User: The target is the teicoplanin resistance associated membrane protein TcaA, from Staphylococcus aureus.

Target sequence: MKNKLIEFFAGYSLANNAAFNQSDFDFVSSYIKKGSSFYDDVKKRVSKGSLMMISSPQIIDAEKHGDKITATVRLINENGKQVDKEYELEQGSQDRLQLIKTSEK

Starting nanobody, numbered sequentially: QVQLVESGGGLVQAGDSLRLSCAASGLLISKYIMGWFRQAPGREREFVASIFQGDNASYGTDSVKGRFAISRDNAKNTMYLQMNSLKPEDTAVYYCAALFASPYGESKLYWGQGTQVTVSS

Structure prediction before any mutation:
């Protein structure tokens, strides 16, 4: 589980940072479950140019409950500040992971 | 069929410079988000830098941003990381990464095998 999350957040950080730098949500859309509140939030932030950056994601903690995973990720945000964020992911068919929710810790 | 091959690592002294290369085959780097990650012993793999459409670059931390520069040569299908003013804390295996980000489903992340950089004091 931890290695799969490390791989996921490596890809997500590249995709997210490209989406914001290019003002193109399509770079990151496949990482987020369509219909989730987080999907709409990220799409809105990208369209408004409201910078949201992710650097050096580190998985601090993770718990699995059925098809859902809650992960605490330590990262450097767009202000250069280290923060911990809680992410909720859904594990679908073929073990595909998609983000559905985030909150600050 | 996708291959990413890093080179240019080695043993250097603090303050030295190195240039890492990532030669790609089976993909065109101009169509991918390209990146460098590193992994020091006992630590998780950490984002260093990325480069994407229009040669726009992102960096992981301010100390890396001030000392490292990512670039690419699309004609040679090769990405580079110029590392200046190296410090012992830069010691790690450095990995090339390529991400095909697609809105139509699967995003695919490819990795190289890594190249060792060791910085002695």
């Amino acid at each position: 589980m931890k290695n799969k999350l490390i791989e996921f957040f490596a890809g997500y950080s590249l995709a997210n940072n490209a989406a914001f730098n290019q003002s193109d949500f399509d770079f990151v859309s496949s990482y987020i479950k369509k219909g989730s509140s987080f999907y709409d939030d990220v799409k809105k932030r990208v369209s408004k140019g409201s910078l949201m950056m992710i650097s050096s994601p580190q998985i601090i903690d993770a718990e699995k409950h059925g098809d859902k995973i809650t992960a605490t990720v330590r990262l450097i945000n767009e202000n250069g500040k280290q923060v911990d964020k809680e992410y909720e992911l859904e594990q679908g068919s073929q073990d595909r992971l998609q983000l559905i929710k985030t909150s600050e810790k | 069929q996708v291959q990413l091959v890093e080179s240019g690592g080695g043993l250097v002294q603090a303050g030295d410079s190195l240039r890492l290369s990532c030669a790609a085959s089976g993909l065109l780097i101009s169509k991918y988000i390209m990146g460098w990650f590193r992994q020091a012993p006992g630590r998780e793999r950490e984002f260093v830098a990325s480069i994407f459409q229009g040669d726009n670059a992102s960096y992981g931390t301010d100390s890396v941003k001030g000392r490292f520069a990512i670039s690419r040569d699309n004609a040679k299908n090769t990405m580079y990381l110029q590392m200046n003013s190296l410090k012992p804390e830069d010691t790690a295996v450095y990995y090339c990464a390529a991400l095909f980000a697609s809105p139509y489903g699967e995003s695919k992340l490819y990795w190289g095998q890594g190249t060792q950089v060791t910085v002695s004091s």

Model: All structures and outcomes here are computed, and none comes from an experiment.

User: What does G105E do to the nanobody?

Model: It is expected to enhance affinity, and this variant becomes the reference. The contacts don't explain why: in CDR3, both Gly105 and Glu105 only graze the target's Ser30 and Arg96. Replacing a flexible glycine may steady the loop.

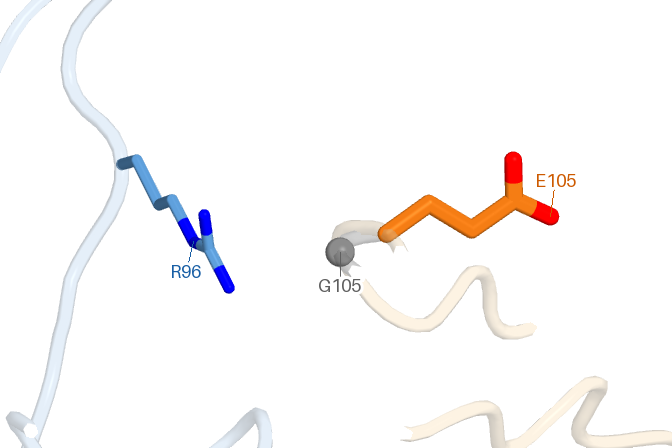
G105E beside the target's Arg96, with the old residue in gray, the new one in orange and the target in blue. In every panel, a dashed line is a polar contact in that particular model; the text counts only contacts that most of the models share.

User: How does I33E fare?

Model: This variant is a far poorer predicted binder, so the reference stands. Ile33, in CDR1, rests against the target's Leu14, Ala18 and Phe27, whereas with glutamate no reliable binding mode emerges. Burying a charge against that nonpolar patch is probably costly.

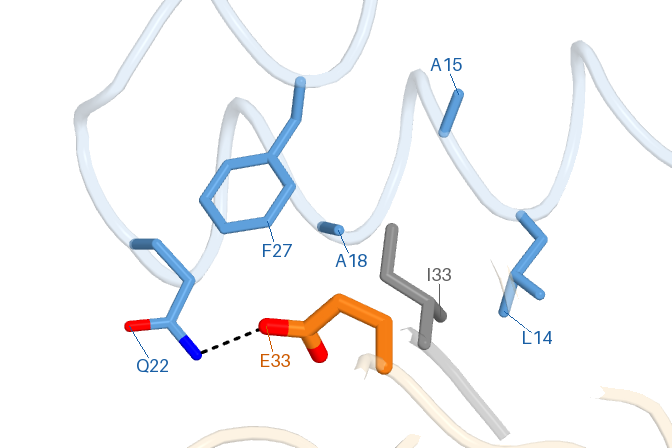
I33E with the target's Leu14, Ala18 and Phe27.

User: What about E105A?

Model: Predicted affinity is essentially unchanged, and Glu105 stays. Alanine skims the target's Ser30 and Arg96 just as glutamate does. This suggests that the earlier gain owes more to losing glycine than to adding a charge.

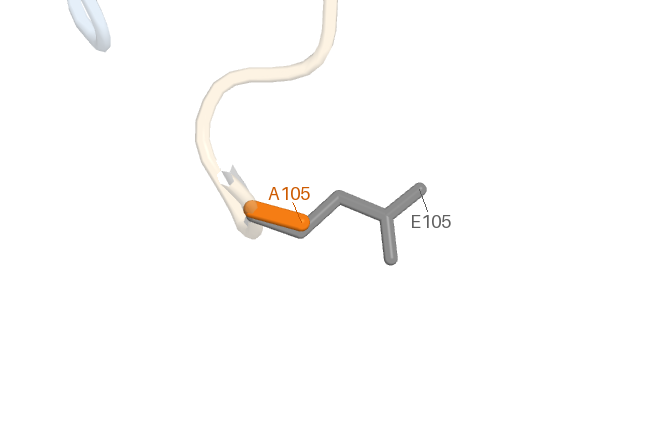
E105A, with no target residue near enough to draw.

User: And N56Y?

Model: The variant is about as likely to bind, by the model, so Asn56 remains. In CDR2, asparagine only brushes the target's Gln22, while tyrosine lies against it. The added contact with this polar residue seems to bring little.

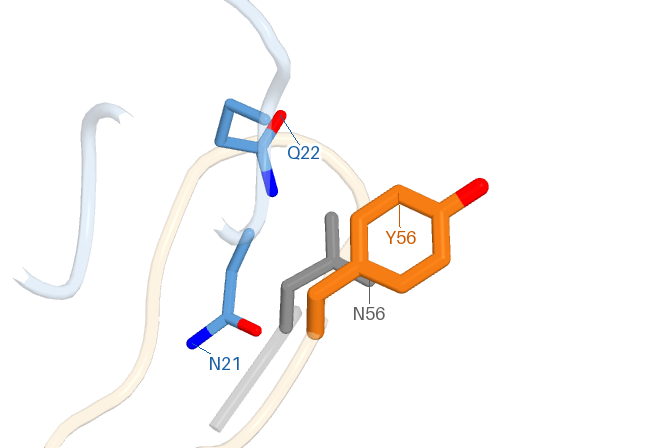
N56Y with the target's Asn21 and Gln22.

User: What happens with E106Q?

Model: It is predicted to leave the complex about equally stable and is not kept. Glu106, in CDR3, leans on the target's Arg96. Glutamine keeps that contact, reaches Ser30 and Tyr31, and hydrogen-bonds to the backbone of Ser30 and Leu97. The binder's Gln53 also gains a backbone hydrogen bond to the target's Gln22. However, the binder's Ser107 loses its hold on the target's Ser30 and Tyr31, so gains and losses may cancel.

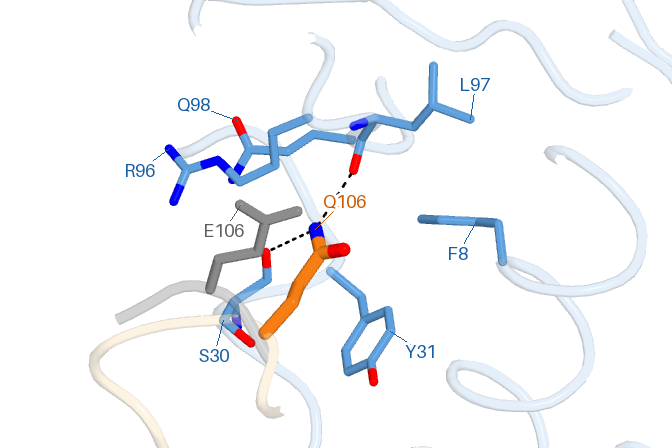
E106Q with the target's Ser30, Tyr31, Arg96 and Leu97.

User: How does S102Y+S107L compare?

Model: The pair is expected to reduce affinity, and neither mutation is retained. In CDR3, Ser102 lightly touches the target's Asp26 and Ser30, while tyrosine finds no lasting contact. Leu107 sits against the target's Ser30 and Tyr31 but cannot make serine's side-chain hydrogen bond to Ser30. The binder's Glu106 also slips off the target's Arg96. Either mutation could be responsible.

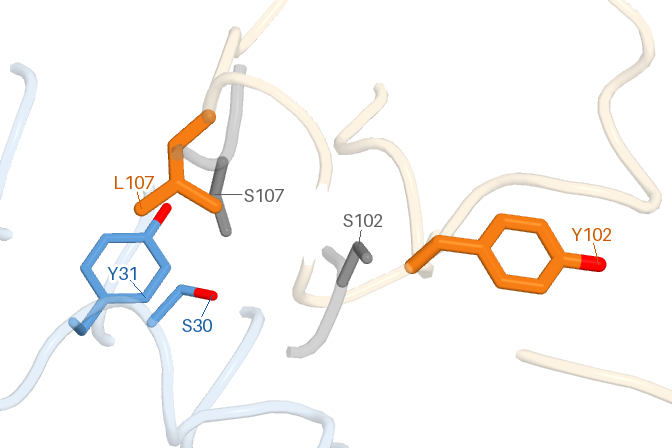
S102Y+S107L with the target's Ser30 and Tyr31.

User: What does A101V+S107P give?

Model: It gives a better predicted binder, which becomes the reference. In CDR3, Val101 meets the target's Phe27 as alanine does, but with more nonpolar surface. Pro107 gives up serine's hydrogen bond to the target's Ser30 and nestles against Ser30 and Tyr31. A snugger fit or a stiffer loop could explain the gain, though the two mutations' contributions can't be separated.

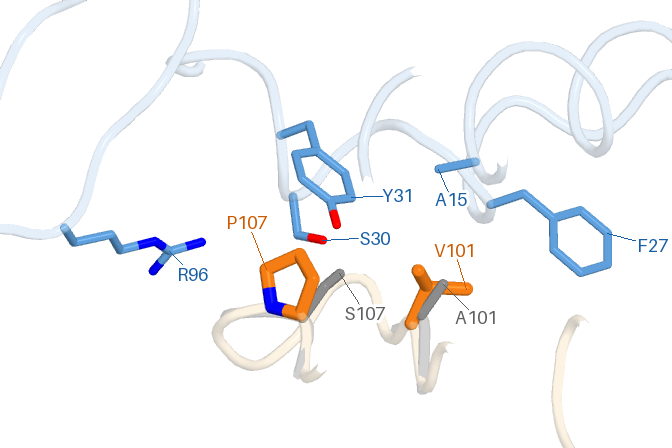
A101V+S107P with the target's Phe27, Ser30 and Tyr31.

User: And I33A+L99R?

Model: This variant is much less likely to bind, by the model, and is set aside. In the reference, Ile33 covers the target's Leu14, Ala18 and Phe27, and CDR3's Leu99 covers Gly11, Leu14, Ala15 and Tyr31. The variant has no dependable placement on the target. Alanine may leave a gap and arginine may force a charge into a nonpolar site, and either might be enough.

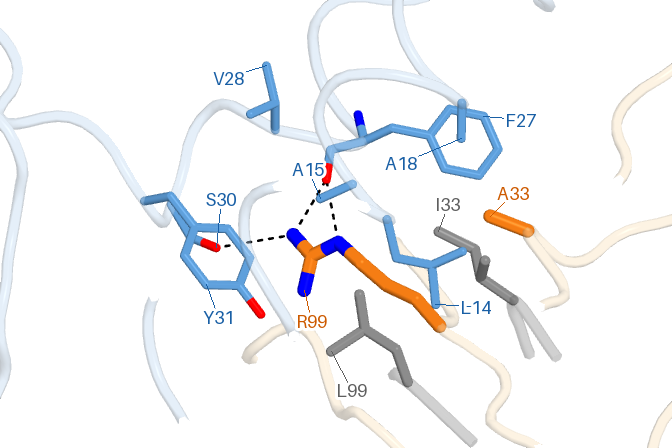
I33A+L99R with the target's Leu14, Ala15, Ala18, Phe27 and Tyr31.

User: What is the effect of I33Y?

Model: It is predicted to destabilize the complex severely, so Ile33 stays. Isoleucine's fit against the target's Leu14, Ala18 and Phe27 gives way to an uncertain binding mode. Taken with the glutamate and alanine variants, this suggests a site that needs a medium-sized aliphatic side chain.

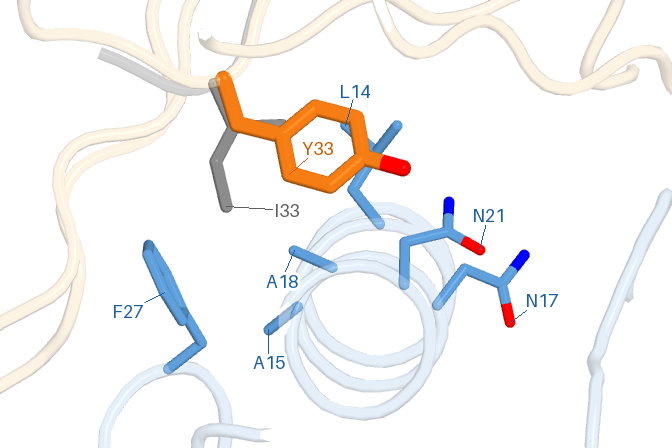
I33Y with the target's Leu14, Ala18 and Phe27.

User: How about E106P?

Model: Expected affinity hardly moves, and the reference holds. Proline lies against the target's Arg96 as glutamate does, although the binder's Ser102 loses its backbone hydrogen bond to the target's Ser30. As with glutamine, the negative charge at 106 appears dispensable.

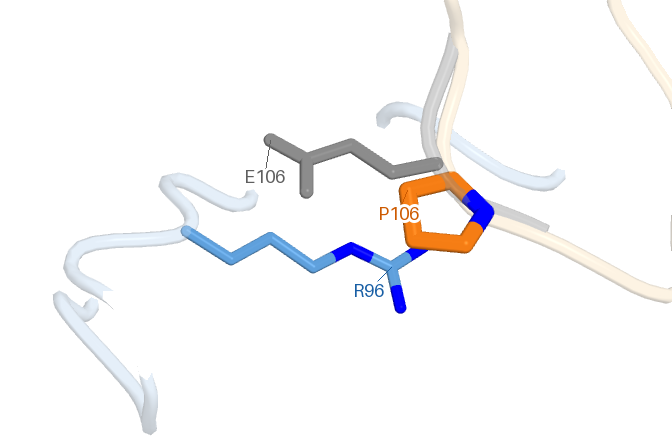
E106P with the target's Arg96.

User: What does Y59F do?

Model: It yields a comparable predicted binder and is not carried forward. Tyr59, in CDR2, only skims the target's Ser55, and phenylalanine similarly skims Met53 and Ser55. The binder's framework Glu44 picks up a contact with the target's Ile6, to no evident benefit. The tyrosine hydroxyl seems unimportant here.

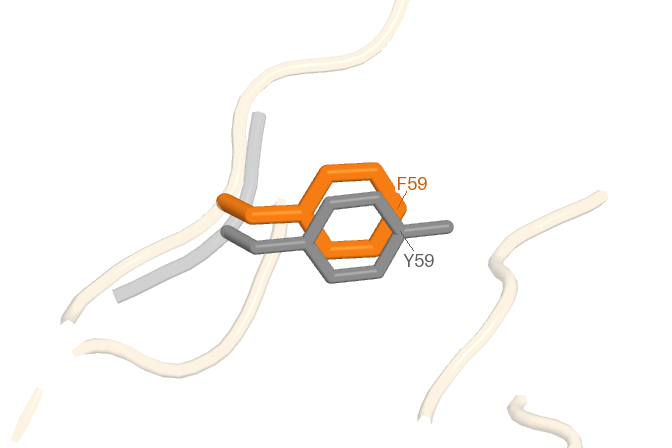
Y59F, with no target residue within drawing range.

User: And E106Y?

Model: By the model, binding is about as likely as before, so Glu106 remains. Tyrosine keeps the contact with the target's Arg96, extends to Leu97 and hydrogen-bonds to its backbone. The binder's Ser58 also gains a hydrogen bond to the target's Asn21. Position 106 seems to accept very different side chains without rewarding extra contacts.

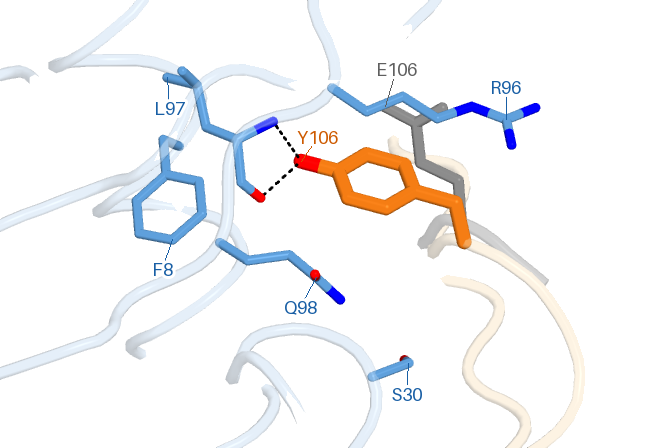
E106Y with the target's Arg96 and Leu97.

User: What comes of N56S+P107I?

Model: Together they are predicted to destabilize the complex, and both are dropped. Like asparagine, Ser56 has only marginal contact with the target's Asn21 and Gln22. Ile107 meets the target's Ser30 and Tyr31 as proline does, but the binder's Pro103 and Glu106 come away from the target's Asp26 and Arg96, respectively. That hints at a shifted CDR3, although this variant alone can't assign the loss to either mutation.

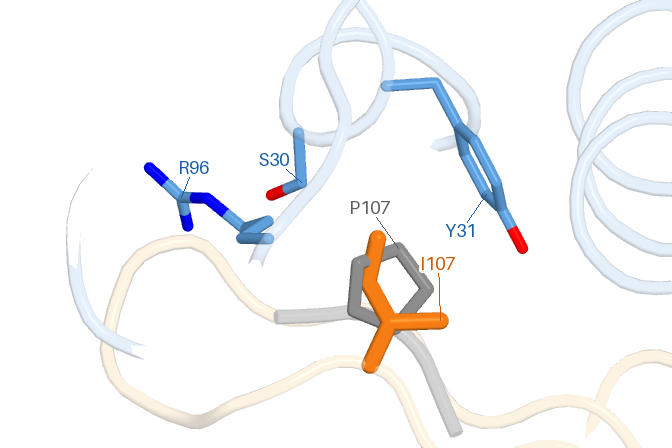
P107I with the target's Ser30, Tyr31 and Arg96.

User: How does L99W+E105F do?

Model: A large drop in affinity is expected, and the reference is unchanged. Leu99 fits against the target's Gly11, Leu14, Ala15 and Tyr31, while Glu105 is peripheral. With both replaced, the model finds no convincing arrangement of the complex. Tryptophan crowding the target's helix is a plausible cause, but Phe105 may contribute.

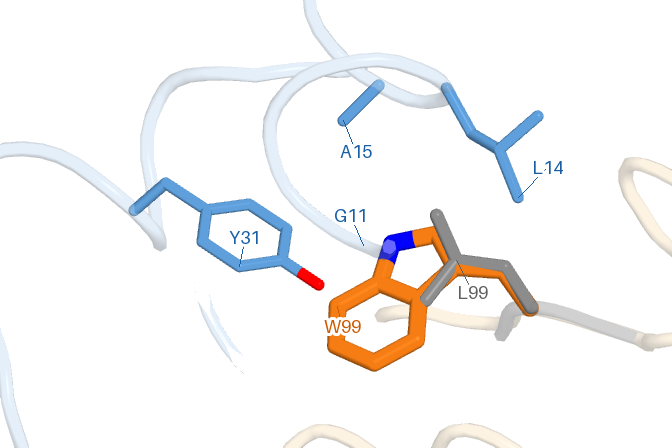
L99W, laid onto the reference's pose, with the target's Gly11, Leu14, Ala15 and Tyr31.

User: What about V101L?

Model: The variant is a poorer predicted binder, so Val101 stays. Leucine still touches the target's Phe27, but the binder's Pro103 loses contact with the target's Asp26, while framework Glu46 gains one with the target's Ser56. The longer side chain may nudge CDR3 out of place.

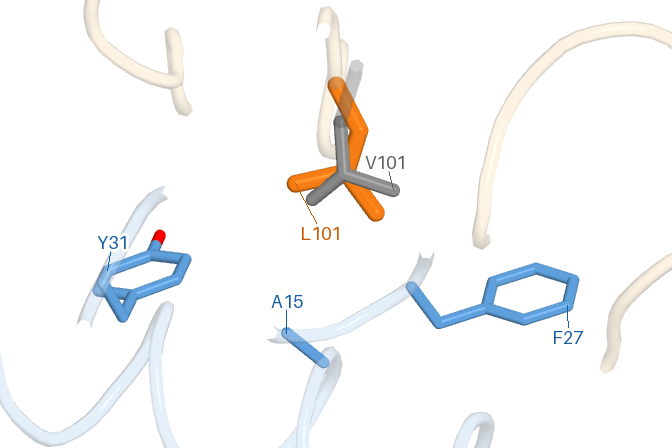
V101L with the target's Ala15, Phe27 and Tyr31.

User: And F52T+S58Q?

Model: This pair is predicted to stabilize the complex, and the variant becomes the reference. In CDR2, Phe52 rests on the target's Gln22, whereas threonine also hydrogen-bonds to it and touches Ala18. The binder's Ser58 only grazes the target's Met53, whereas glutamine lies along Asn17 and Asn21. Framework Phe47 adds a backbone hydrogen bond to the target's Ser56. Polar side chains plausibly suit this amide-rich stretch, though neither mutation can be credited alone.

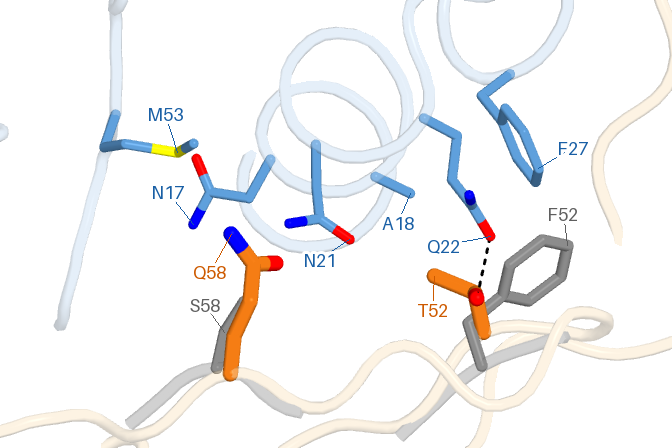
F52T+S58Q with the target's Asn17, Ala18, Asn21 and Gln22.

User: What does Q53N+V101E do?

Model: It makes binding far less likely, by the model, and is not adopted. At CDR2 position 53, both side chains only brush the target's Phe27. Glu101 keeps valine's contact with Phe27, reaches the target's Val28 and Tyr31, and hydrogen-bonds to Ser30, including its backbone. Those bonds may not repay the cost of burying a charge among nonpolar groups, though a role for Asn53 can't be excluded.

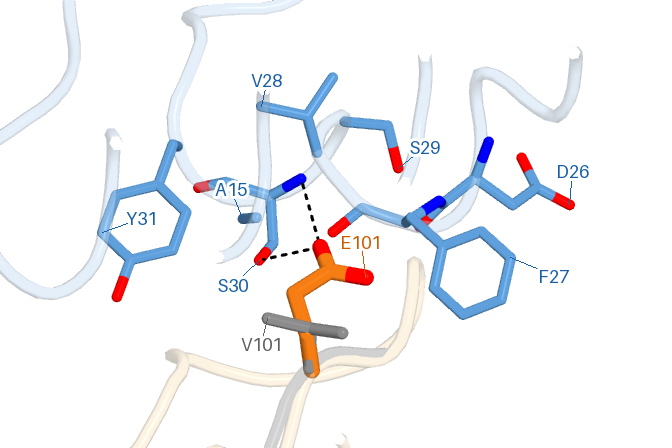
V101E with the target's Phe27, Val28, Ser30 and Tyr31.

User: How does P107I fare on its own?

Model: It is expected to reduce affinity sharply, so Pro107 stays. Isoleucine touches the same target residues, Ser30 and Tyr31. Elsewhere, the binder's Phe47 loses its backbone hydrogen bond to the target's Ser56, and the binder's Gln58 gains contact with the target's Met53. These shifts hardly explain so large a loss. Proline's compact ring may hold CDR3 in a shape that bulkier side chains disturb, which also fits the earlier variants with isoleucine or leucine here.

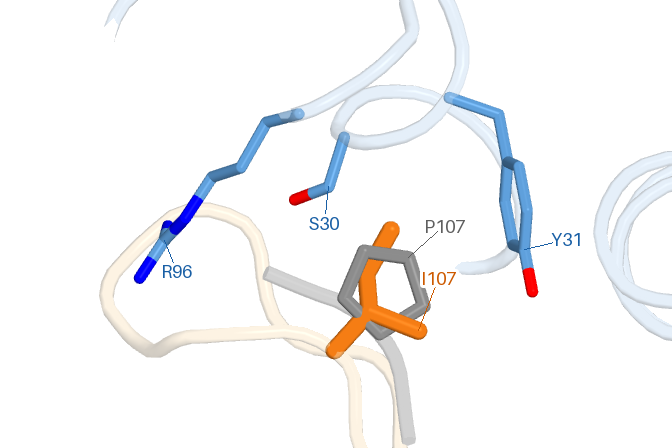
P107I with the target's Ser30, Tyr31 and Arg96.

User: Which design is best overall?

Model: The variant carrying F52T+S58Q+A101V+G105E+S107P is a far better predicted binder than the starting nanobody, and its interface is modelled with confidence.

Final sequence: QVQLVESGGGLVQAGDSLRLSCAASGLLISKYIMGWFRQAPGREREFVASITQGDNAQYGTDSVKGRFAISRDNAKNTMYLQMNSLKPEDTAVYYCAALFVSPYEEPKLYWGQGTQVTVSS

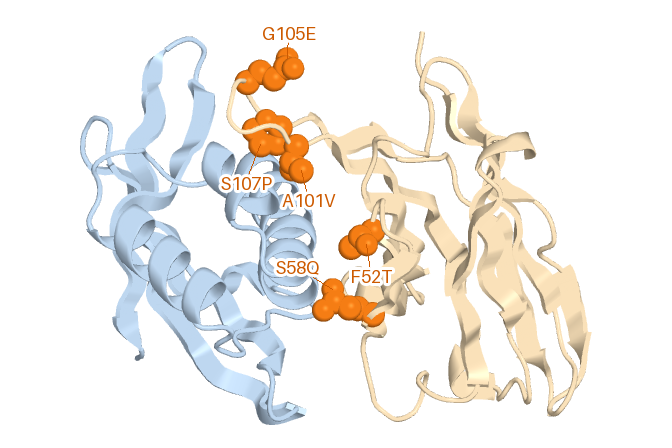
The whole final complex, with the target in pale blue, the binder in pale orange and the side chains that differ from the start as orange spheres.

User: What does this target want from a binder?

Model: The predictions favor closely fitting aliphatic side chains on the target's nonpolar helical surface. The binder's Ile33 and Val101 meet the target's Phe27, and its Leu99 covers Gly11, Leu14 and Ala15. Around them, the binder's Phe37, Phe47, Leu109 and Trp111 shield the target's Ala10 and Leu14, with Trp111 hydrogen-bonding to the target's Glu7.

Along the target's Asn17, Asn21 and Gln22, the predictions favor neutral polar partners, represented by the binder's Thr52 and Gln58 together. In CDR3, they favor proline at 107, against the target's Ser30 and Tyr31, and glutamate or alanine over glycine at 105. Binder positions 56, 59 and 106 appear tolerant.

The things to avoid are charge or extra bulk at binder positions 33, 99 and 101, and large aliphatic side chains at 107, although some of that evidence comes from paired mutations. In these predictions, a side chain that suits its site matters more than one that simply adds contacts.